# Substitutions in a minibinder against a DUF4920 protein

The target is a DUF4920 domain-containing protein from Flavobacteriales.

Target sequence: MKLKIGILAMTMIALVACSTNTNEVETTEENVAEQIDLSQYENFGASFTADEYLTMQEMQEKYHALEVGDSVEVTFLSTVNSVCQKKGCWMKLDLGGEDELSFVRFKDYEFFVPKDAEGANAVVKGWAHKEEISVEELRHYAKDAGKSDEEIDAITEPKTEYTFLAEGVFLKKNEDAE

Starting minibinder sequence: NRKRREYRRRLRQLSGEERERILEEEARNFRRFMRIKREMEREGGLTEEDYRAFRMREEKINDVFSDEEKRRILAQ

Structure prediction before any mutation:
């Protein structure tokens, strides 16, 4: 069925893929022109240029290569996974792996991001850190958040966290969310 | 730990004026942090992620200032 459309879709894909002059030109695709047009983005915190940046996957690899307790200054591209719903004072950025996230906070608490930024494209500049959160600290967080004794007692292993202290953020919301 | 020793070494290498400015900036940042935390507590309490975010900020401050150093700054 979709096979006629799949044939049409393959035919249309073939037509789109090869019927337009864009195929021979677009196959060159100028992928090396990887500059991000930040004029399409809303800036929070320090403004910066993204002349050099890591992709989401390159940032994941960067985090994997860090030693616990070490840090590195980078600029990277990602997608906003979630945002603090109270004041936007933290956000999580996708790292491309299975549920790997960068936990982002903002330098000196001087700026935040919009609470509705989930799904936005993000470019951030700042300091990536690799940290270990001890069982004692995890239990303390859970207690402060009002978790039950059973939930707290279930915390038995430390957690490695990828964190980021952002000096500047650019966000562009996804326009075809409808 | 290594970051605390590096921080102390850096502080000792600064002039008295530079050191005072860094400490004042850290105190100002700490006050802002605490204000934001209290405001969020009033807005319906903190989630576990909120507590982690504030603890991680405190830990980063503690990589620069220990809890004891912060108490000294606030006692001024």
């Amino acid at each position: 069925m979709k096979l006629k459309i799949g044939i049409l879709a393959m035919t249309m894909i073939a037509l789109v893929a090869c019927s337009t002059n864009t195929n021979e030109v677009e196959t060159t695709e100028e992928n090396v022109a990887e500059q991000i047009d930040l004029s399409q983005y809303e800036n929070f915190g320090a403004s910066f240029t993204a002349d050099e940046y890591l992709t989401m996957q390159e940032m994941q690899e960067k985090y994997h290569a860090l030693e616990v307790g070490d840090s590195v200054e980078v600029t990277f591209l990602s997608t906003v996974n979630s945002v603090c719903q109270k004041k936007g004072c933290w956000m999580k950025l996708d790292l491309g792996g299975e549920d790997e996230l960068s936990f982002v906070r903002f330098k000196d608490y001087e700026f935040f991001v919009p609470k509705d930024a989930e799904g936005a494209n993000a470019v951030v500049k700042g300091w990536a850190h690799k940290e270990e959160i001890s069982v004692e600290e995890l239990r303390h967080y859970a207690k402060d958040a009002g978790k039950s004794d059973e939930e707290i007692d279930a915390i038995t292993e430390p957690k490695t966290e990828y964190t980021f202290l952002a000096e500047g953020v650019f966000l562009k919301k996804n326009e075809d969310a409808e | 730990n290594r970051k605390r020793r590096e921080y102390r070494r850096r502080l000792r290498q600064l002039s008295g004026e530079e050191r005072e400015r860094i400490l004042e900036e850290e105190a100002r940042n700490f006050r802002r942090f605490m204000r934001i935390k209290r405001e969020m507590e009033r807005e319906g309490g903190l989630t576990e992620e909120d507590y982690r975010a504030f603890r991680m900020r405190e830990e980063k401050i503690n990589d620069v200032f220990s809890d004891e150093e912060k108490r000294r700054i606030l006692a001024q």

All structures and binding effects described here are computed predictions rather than measurements.

## Step 1: M56K

Q: Binder M56, in helix 3, rests against target F103 and T163. What happens with lysine in its place?

A: Predicted affinity falls sharply, and the starting design remains the parent sequence. The variant has no reliable binding pose. Lysine is long and flexible like methionine, but its charged tip is probably costly to bury against an aromatic ring.

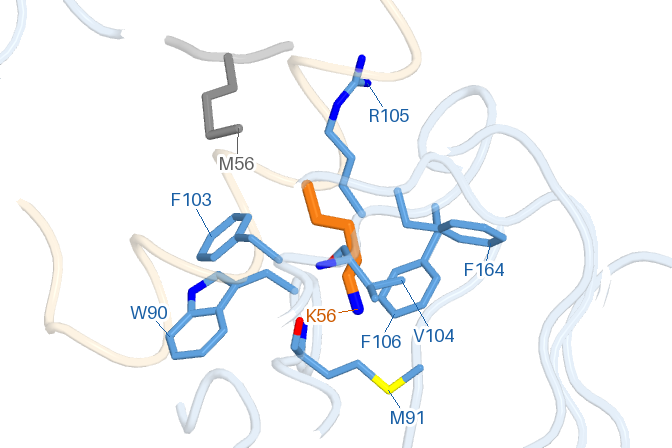
M56K laid onto the earlier design's pose near target W90, F103 and R105, with the old side chain gray, the new one orange and target residues blue. In every panel, a dashed line is a polar contact in that particular model; the text follows the consensus of the predictions, so the two can differ.

## Step 2: E59K

Q: Binder E59, in helix 3, lies near the like-charged target residues E131 and E137. What does reversing its charge do?

A: Predicted affinity holds about level, so the parent sequence stays. K59 forms a salt bridge with target E137, but such a pair may gain little if water already screens the charges.

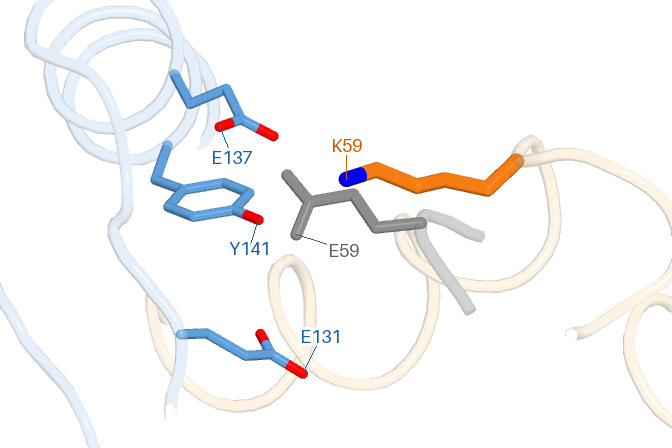
E59K with target E131, E137 and Y141.

## Step 3: L46R

Q: Binder L46, in the loop between helices 2 and 3, only grazes target K86 and A145. How does arginine fare here?

A: There is a large fall in predicted affinity, and the substitution is dropped. No dependable pose emerges. A positive charge beside target K86 may be repelled, or may unsettle the loop.

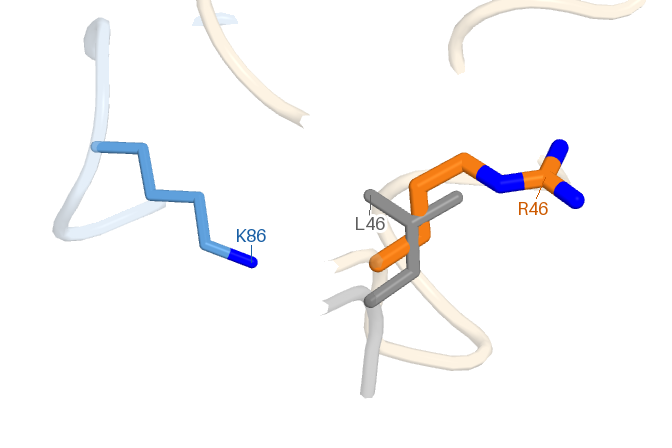
L46R beside target K86.

## Step 4: R72E

Q: Binder R72, in helix 4, has no lasting contact with the target. What follows from changing it to glutamate?

A: Predicted affinity rises, and R72E enters the parent sequence. E72 also stays clear of the target, while binder E59 is no longer close to target E131. The contacts offer no clear explanation, though an effect on the binder's fold or overall charge is possible.

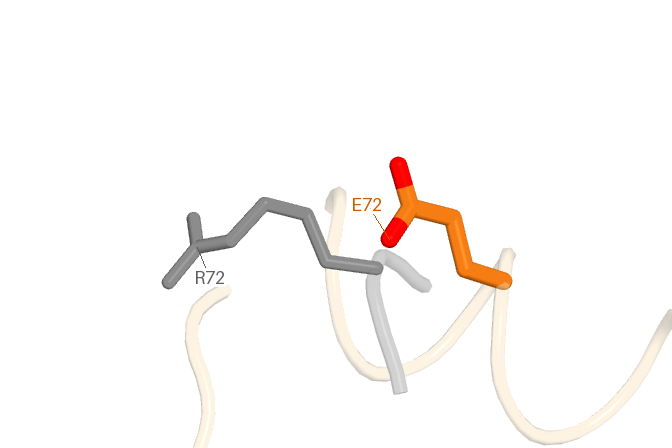
R72E, with the earlier binder laid onto the variant's pose and no target residue near enough to draw.

## Step 5: R52M

Q: Binder R52, in helix 3, leans on target Y141 and forms a salt bridge with E161, close to the target's positive K92 and K159. What does methionine do here?

A: Little changes in predicted affinity, and the parent sequence is kept. M52 lies against target F103, I133 and E161. Elsewhere, binder N29 loses its hydrogen bond to target D108. Nonpolar packing and relief from repulsion may roughly offset the lost polar contacts.

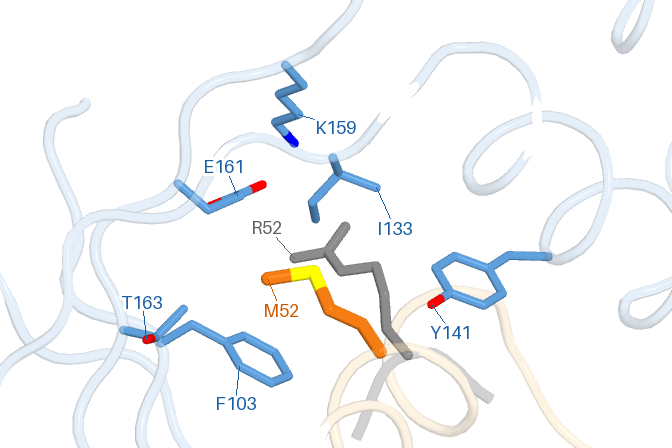
R52M among target F103, I133, Y141, K159 and E161.

## Step 6: L46F

Q: Binder L46 brushes target K86 and A145 from its loop. What comes of placing phenylalanine there?

A: The predicted affinity rises, and L46F is carried forward. F46 settles against target K86, and there is some reshuffling of contacts around target Y109. An uncharged ring can cover the hydrocarbon stem of a lysine, which suggests that arginine's problem here is charge more than size.

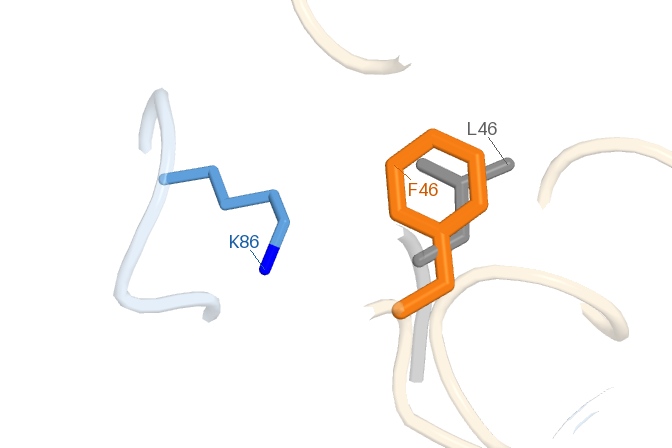
L46F beside target K86.

## Step 7: R55D

Q: Binder R55, in helix 3, lies along target Y141. What is the effect of a short, acidic aspartate?

A: Predicted affinity falls, so the parent sequence keeps R55. D55 still touches target Y141 and adds a hydrogen bond to it, while binder R52 loses contact with target F103. That shift may contribute, but the cause is uncertain. An added hydrogen bond does not guarantee a gain.

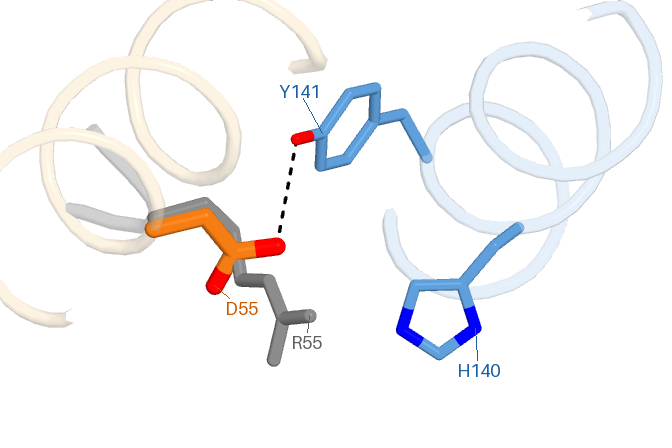
R55D with target H140 and Y141.

## Step 8: E49Y and E59S

Q: In helix 3, binder E49 contacts target W90, K92 and F103 and forms a salt bridge with K92, while binder E59 sits near target E137. What happens when they become tyrosine and serine, respectively?

A: The pair brings a steep fall in predicted affinity, and neither is kept. The variant cannot be placed reliably on the target. E49Y is the likelier cause, since it removes a salt bridge and adds bulk, and position 59 tolerates lysine. Neither substitution is tested alone, however.

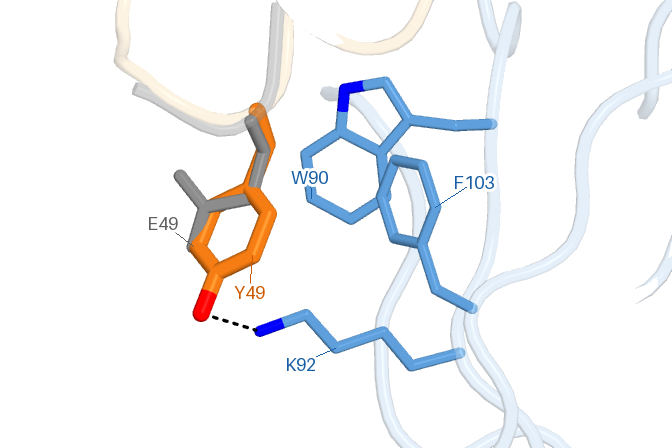
E49Y with target W90, K92 and F103.

## Step 9: R32Y

Q: Binder R32, in helix 2, hydrogen bonds to the backbone of target D108 and forms a salt bridge with E110. How does tyrosine compare?

A: Predicted affinity falls a long way, leaving the parent sequence unchanged. The pose becomes uncertain. This acidic target loop probably favors arginine, which supplies both positive charge and hydrogen bond donors, whereas tyrosine cannot form the salt bridge.

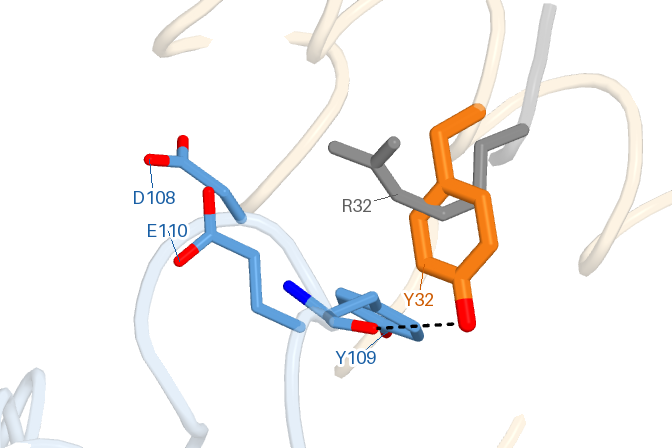
R32Y by target D108, Y109 and E110.

## Step 10: E48L

Q: Binder E48, near the start of helix 3, touches target A142, A145 and K147. What does nonpolar leucine bring?

A: It causes a large fall in predicted affinity and is set aside. L48 contacts target Y141 and A145, but binder F33, E39 and M56 lose their packing against target Y109, K87 and F103, respectively. These scattered changes suggest that leucine alters how the whole binder sits.

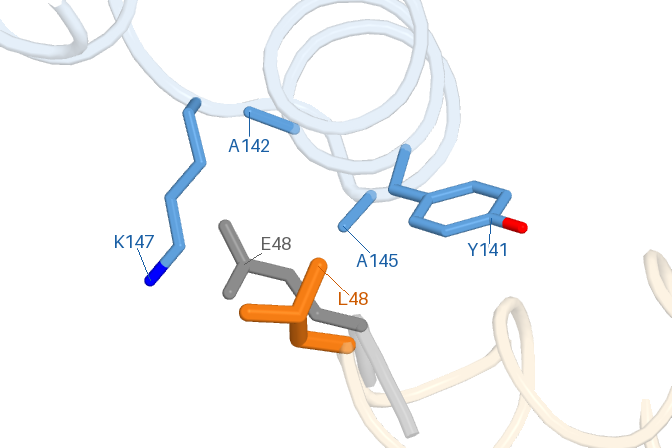
E48L with target Y141, A142, A145 and K147.

## Step 11: R52M and R57Q

Q: In helix 3, binder R52 touches target F103 and Y141 and pairs with E161. Binder R57 rests on target Y109 and forms a salt bridge with D108. What results from methionine at 52 together with glutamine at 57?

A: Predicted affinity rises sharply, and both join the parent sequence. M52 nestles among target F103, I133, Y141 and E161. Q57 keeps the contact with target Y109 and hydrogen bonds to R105. A neutral amide may suit the neighborhood of R105 better than another positive charge, although this step cannot divide the credit.

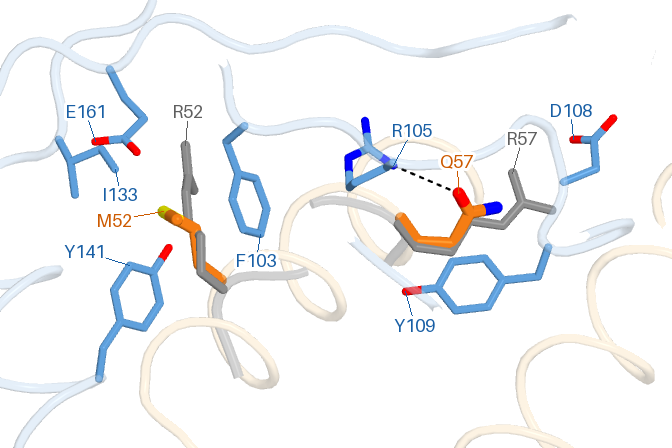
R52M and R57Q with target F103, R105, D108, Y109, I133, Y141 and E161.

## Step 12: M52R and R71E

Q: Binder M52 contacts target F103, I133, Y141 and E161, while binder R71 in helix 4 has no stable target contact. What happens with arginine at 52 and glutamate at 71?

A: Predicted affinity is essentially unchanged, and the parent sequence stands. R52 touches target F103 and regains the salt bridge with E161, but approaches the like-charged K159. E71 stays off the interface. Both substitutions may be neutral, or their effects may cancel.

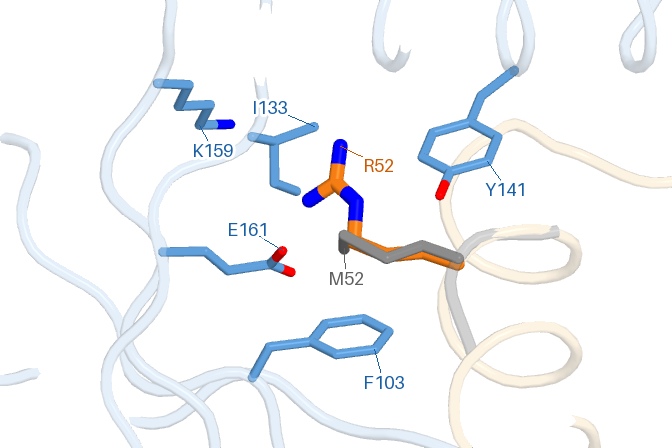
M52R with target F103, I133, Y141, K159 and E161.

## Step 13: I36K

Q: Binder I36, in helix 2, sits against the rings of target Y109 and F112. What does lysine do at this site?

A: Predicted affinity falls steeply, so I36 stays. K36 still touches both rings and hydrogen bonds to the backbone of Y109, but binder E39 loses its salt bridge with target K87. The likely cost is a charge placed in a nonpolar patch, close to that target lysine.

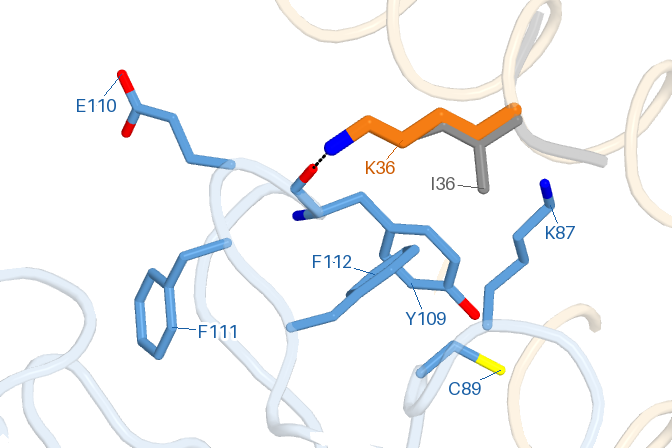
I36K with target K87, C89, Y109 and F112.

## Step 14: E48P and R55D

Q: Binder E48 touches target A142 and K147, and binder R55 rests on target Y141. How do proline at 48 and aspartate at 55 fare together?

A: They leave predicted affinity about where it is, and neither is adopted. P48 contacts target A145 and K147. D55 hydrogen bonds to target Y141 but lies near the like-charged E137. Proline often fits the first turn of a helix, which may explain its tolerance where leucine is costly. The earlier penalty of R55D is not evident, possibly because P48 compensates or because the parent sequence now differs.

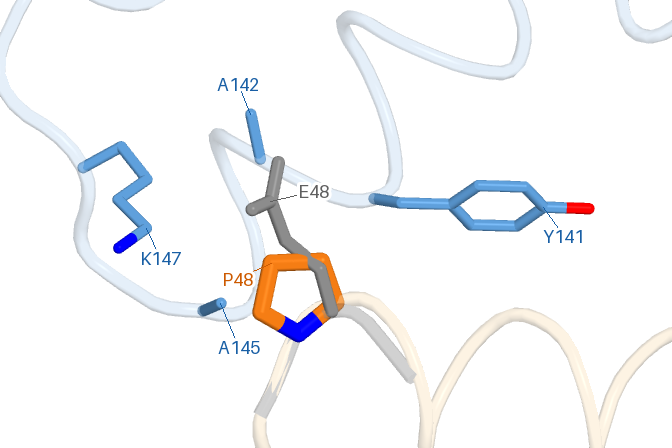
E48P with target Y141, A142, A145 and K147.

## Step 15: M52R

Q: Binder M52 is surrounded by target F103, I133, Y141 and E161. What does arginine do as the only substitution?

A: Predicted affinity stays about the same, and the parent sequence retains M52. R52 touches target F103 and forms the salt bridge with E161, near the positive K92. Because this variant keeps Q57 and matches the parent sequence without methionine, the large gain in step 11 appears to come mainly from R57Q.

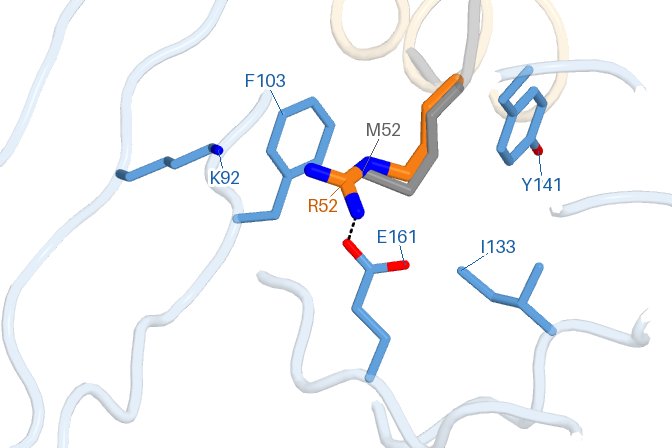
M52R with target K92, F103, I133, Y141 and E161.

## The resulting design

The best design comes from step 11 and carries L46F, R52M, R57Q and R72E. Its predicted affinity is far above that of the starting design, and its interface is modelled with confidence.

Final sequence: NRKRREYRRRLRQLSGEERERILEEEARNFRRFMRIKREMEREGGFTEEDYMAFRMQEEKINDVFSDEEKREILAQ

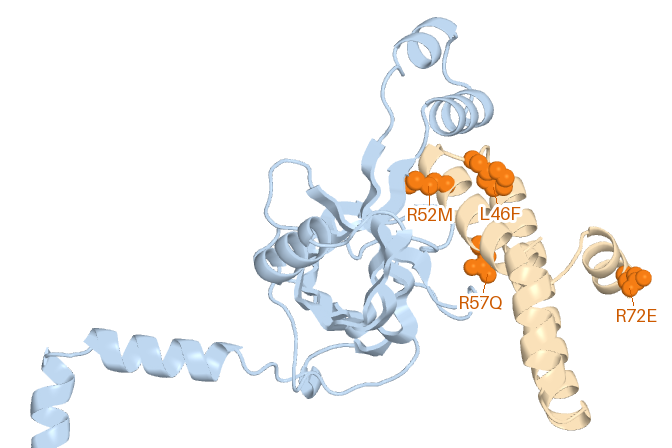
The whole final complex, with the target pale blue, the binder pale orange and side chains that differ from the start as orange spheres.

## What the predictions favor

Binder helices 2 and 3 and their connecting loop carry the interface. The predictions favor nonpolar side chains at binder position 36, against target Y109 and F112, and at 56, against target T163 and near F103. Lysine should be avoided at both. Loop position 46, beside target K86, favors phenylalanine over leucine and disfavors arginine.

Among the binder's polar residues, the predictions favor R32 at the target's D108–E110 loop and neutral Q57 beside target R105. E49, paired with target K92, is probably worth keeping. Binder E39, E43 and D50 complement target K87 and K86, while F33, M40 and Y51 add packing, though none of these is tested by substitution.

Binder position 52 accepts methionine or arginine, and 59 accepts either charge. Glutamate at 48 and arginine at 55 are the safer choices: leucine at 48 lowers predicted affinity, as does aspartate alone at 55. Away from the interface, E72 is favored for reasons the contacts do not reveal.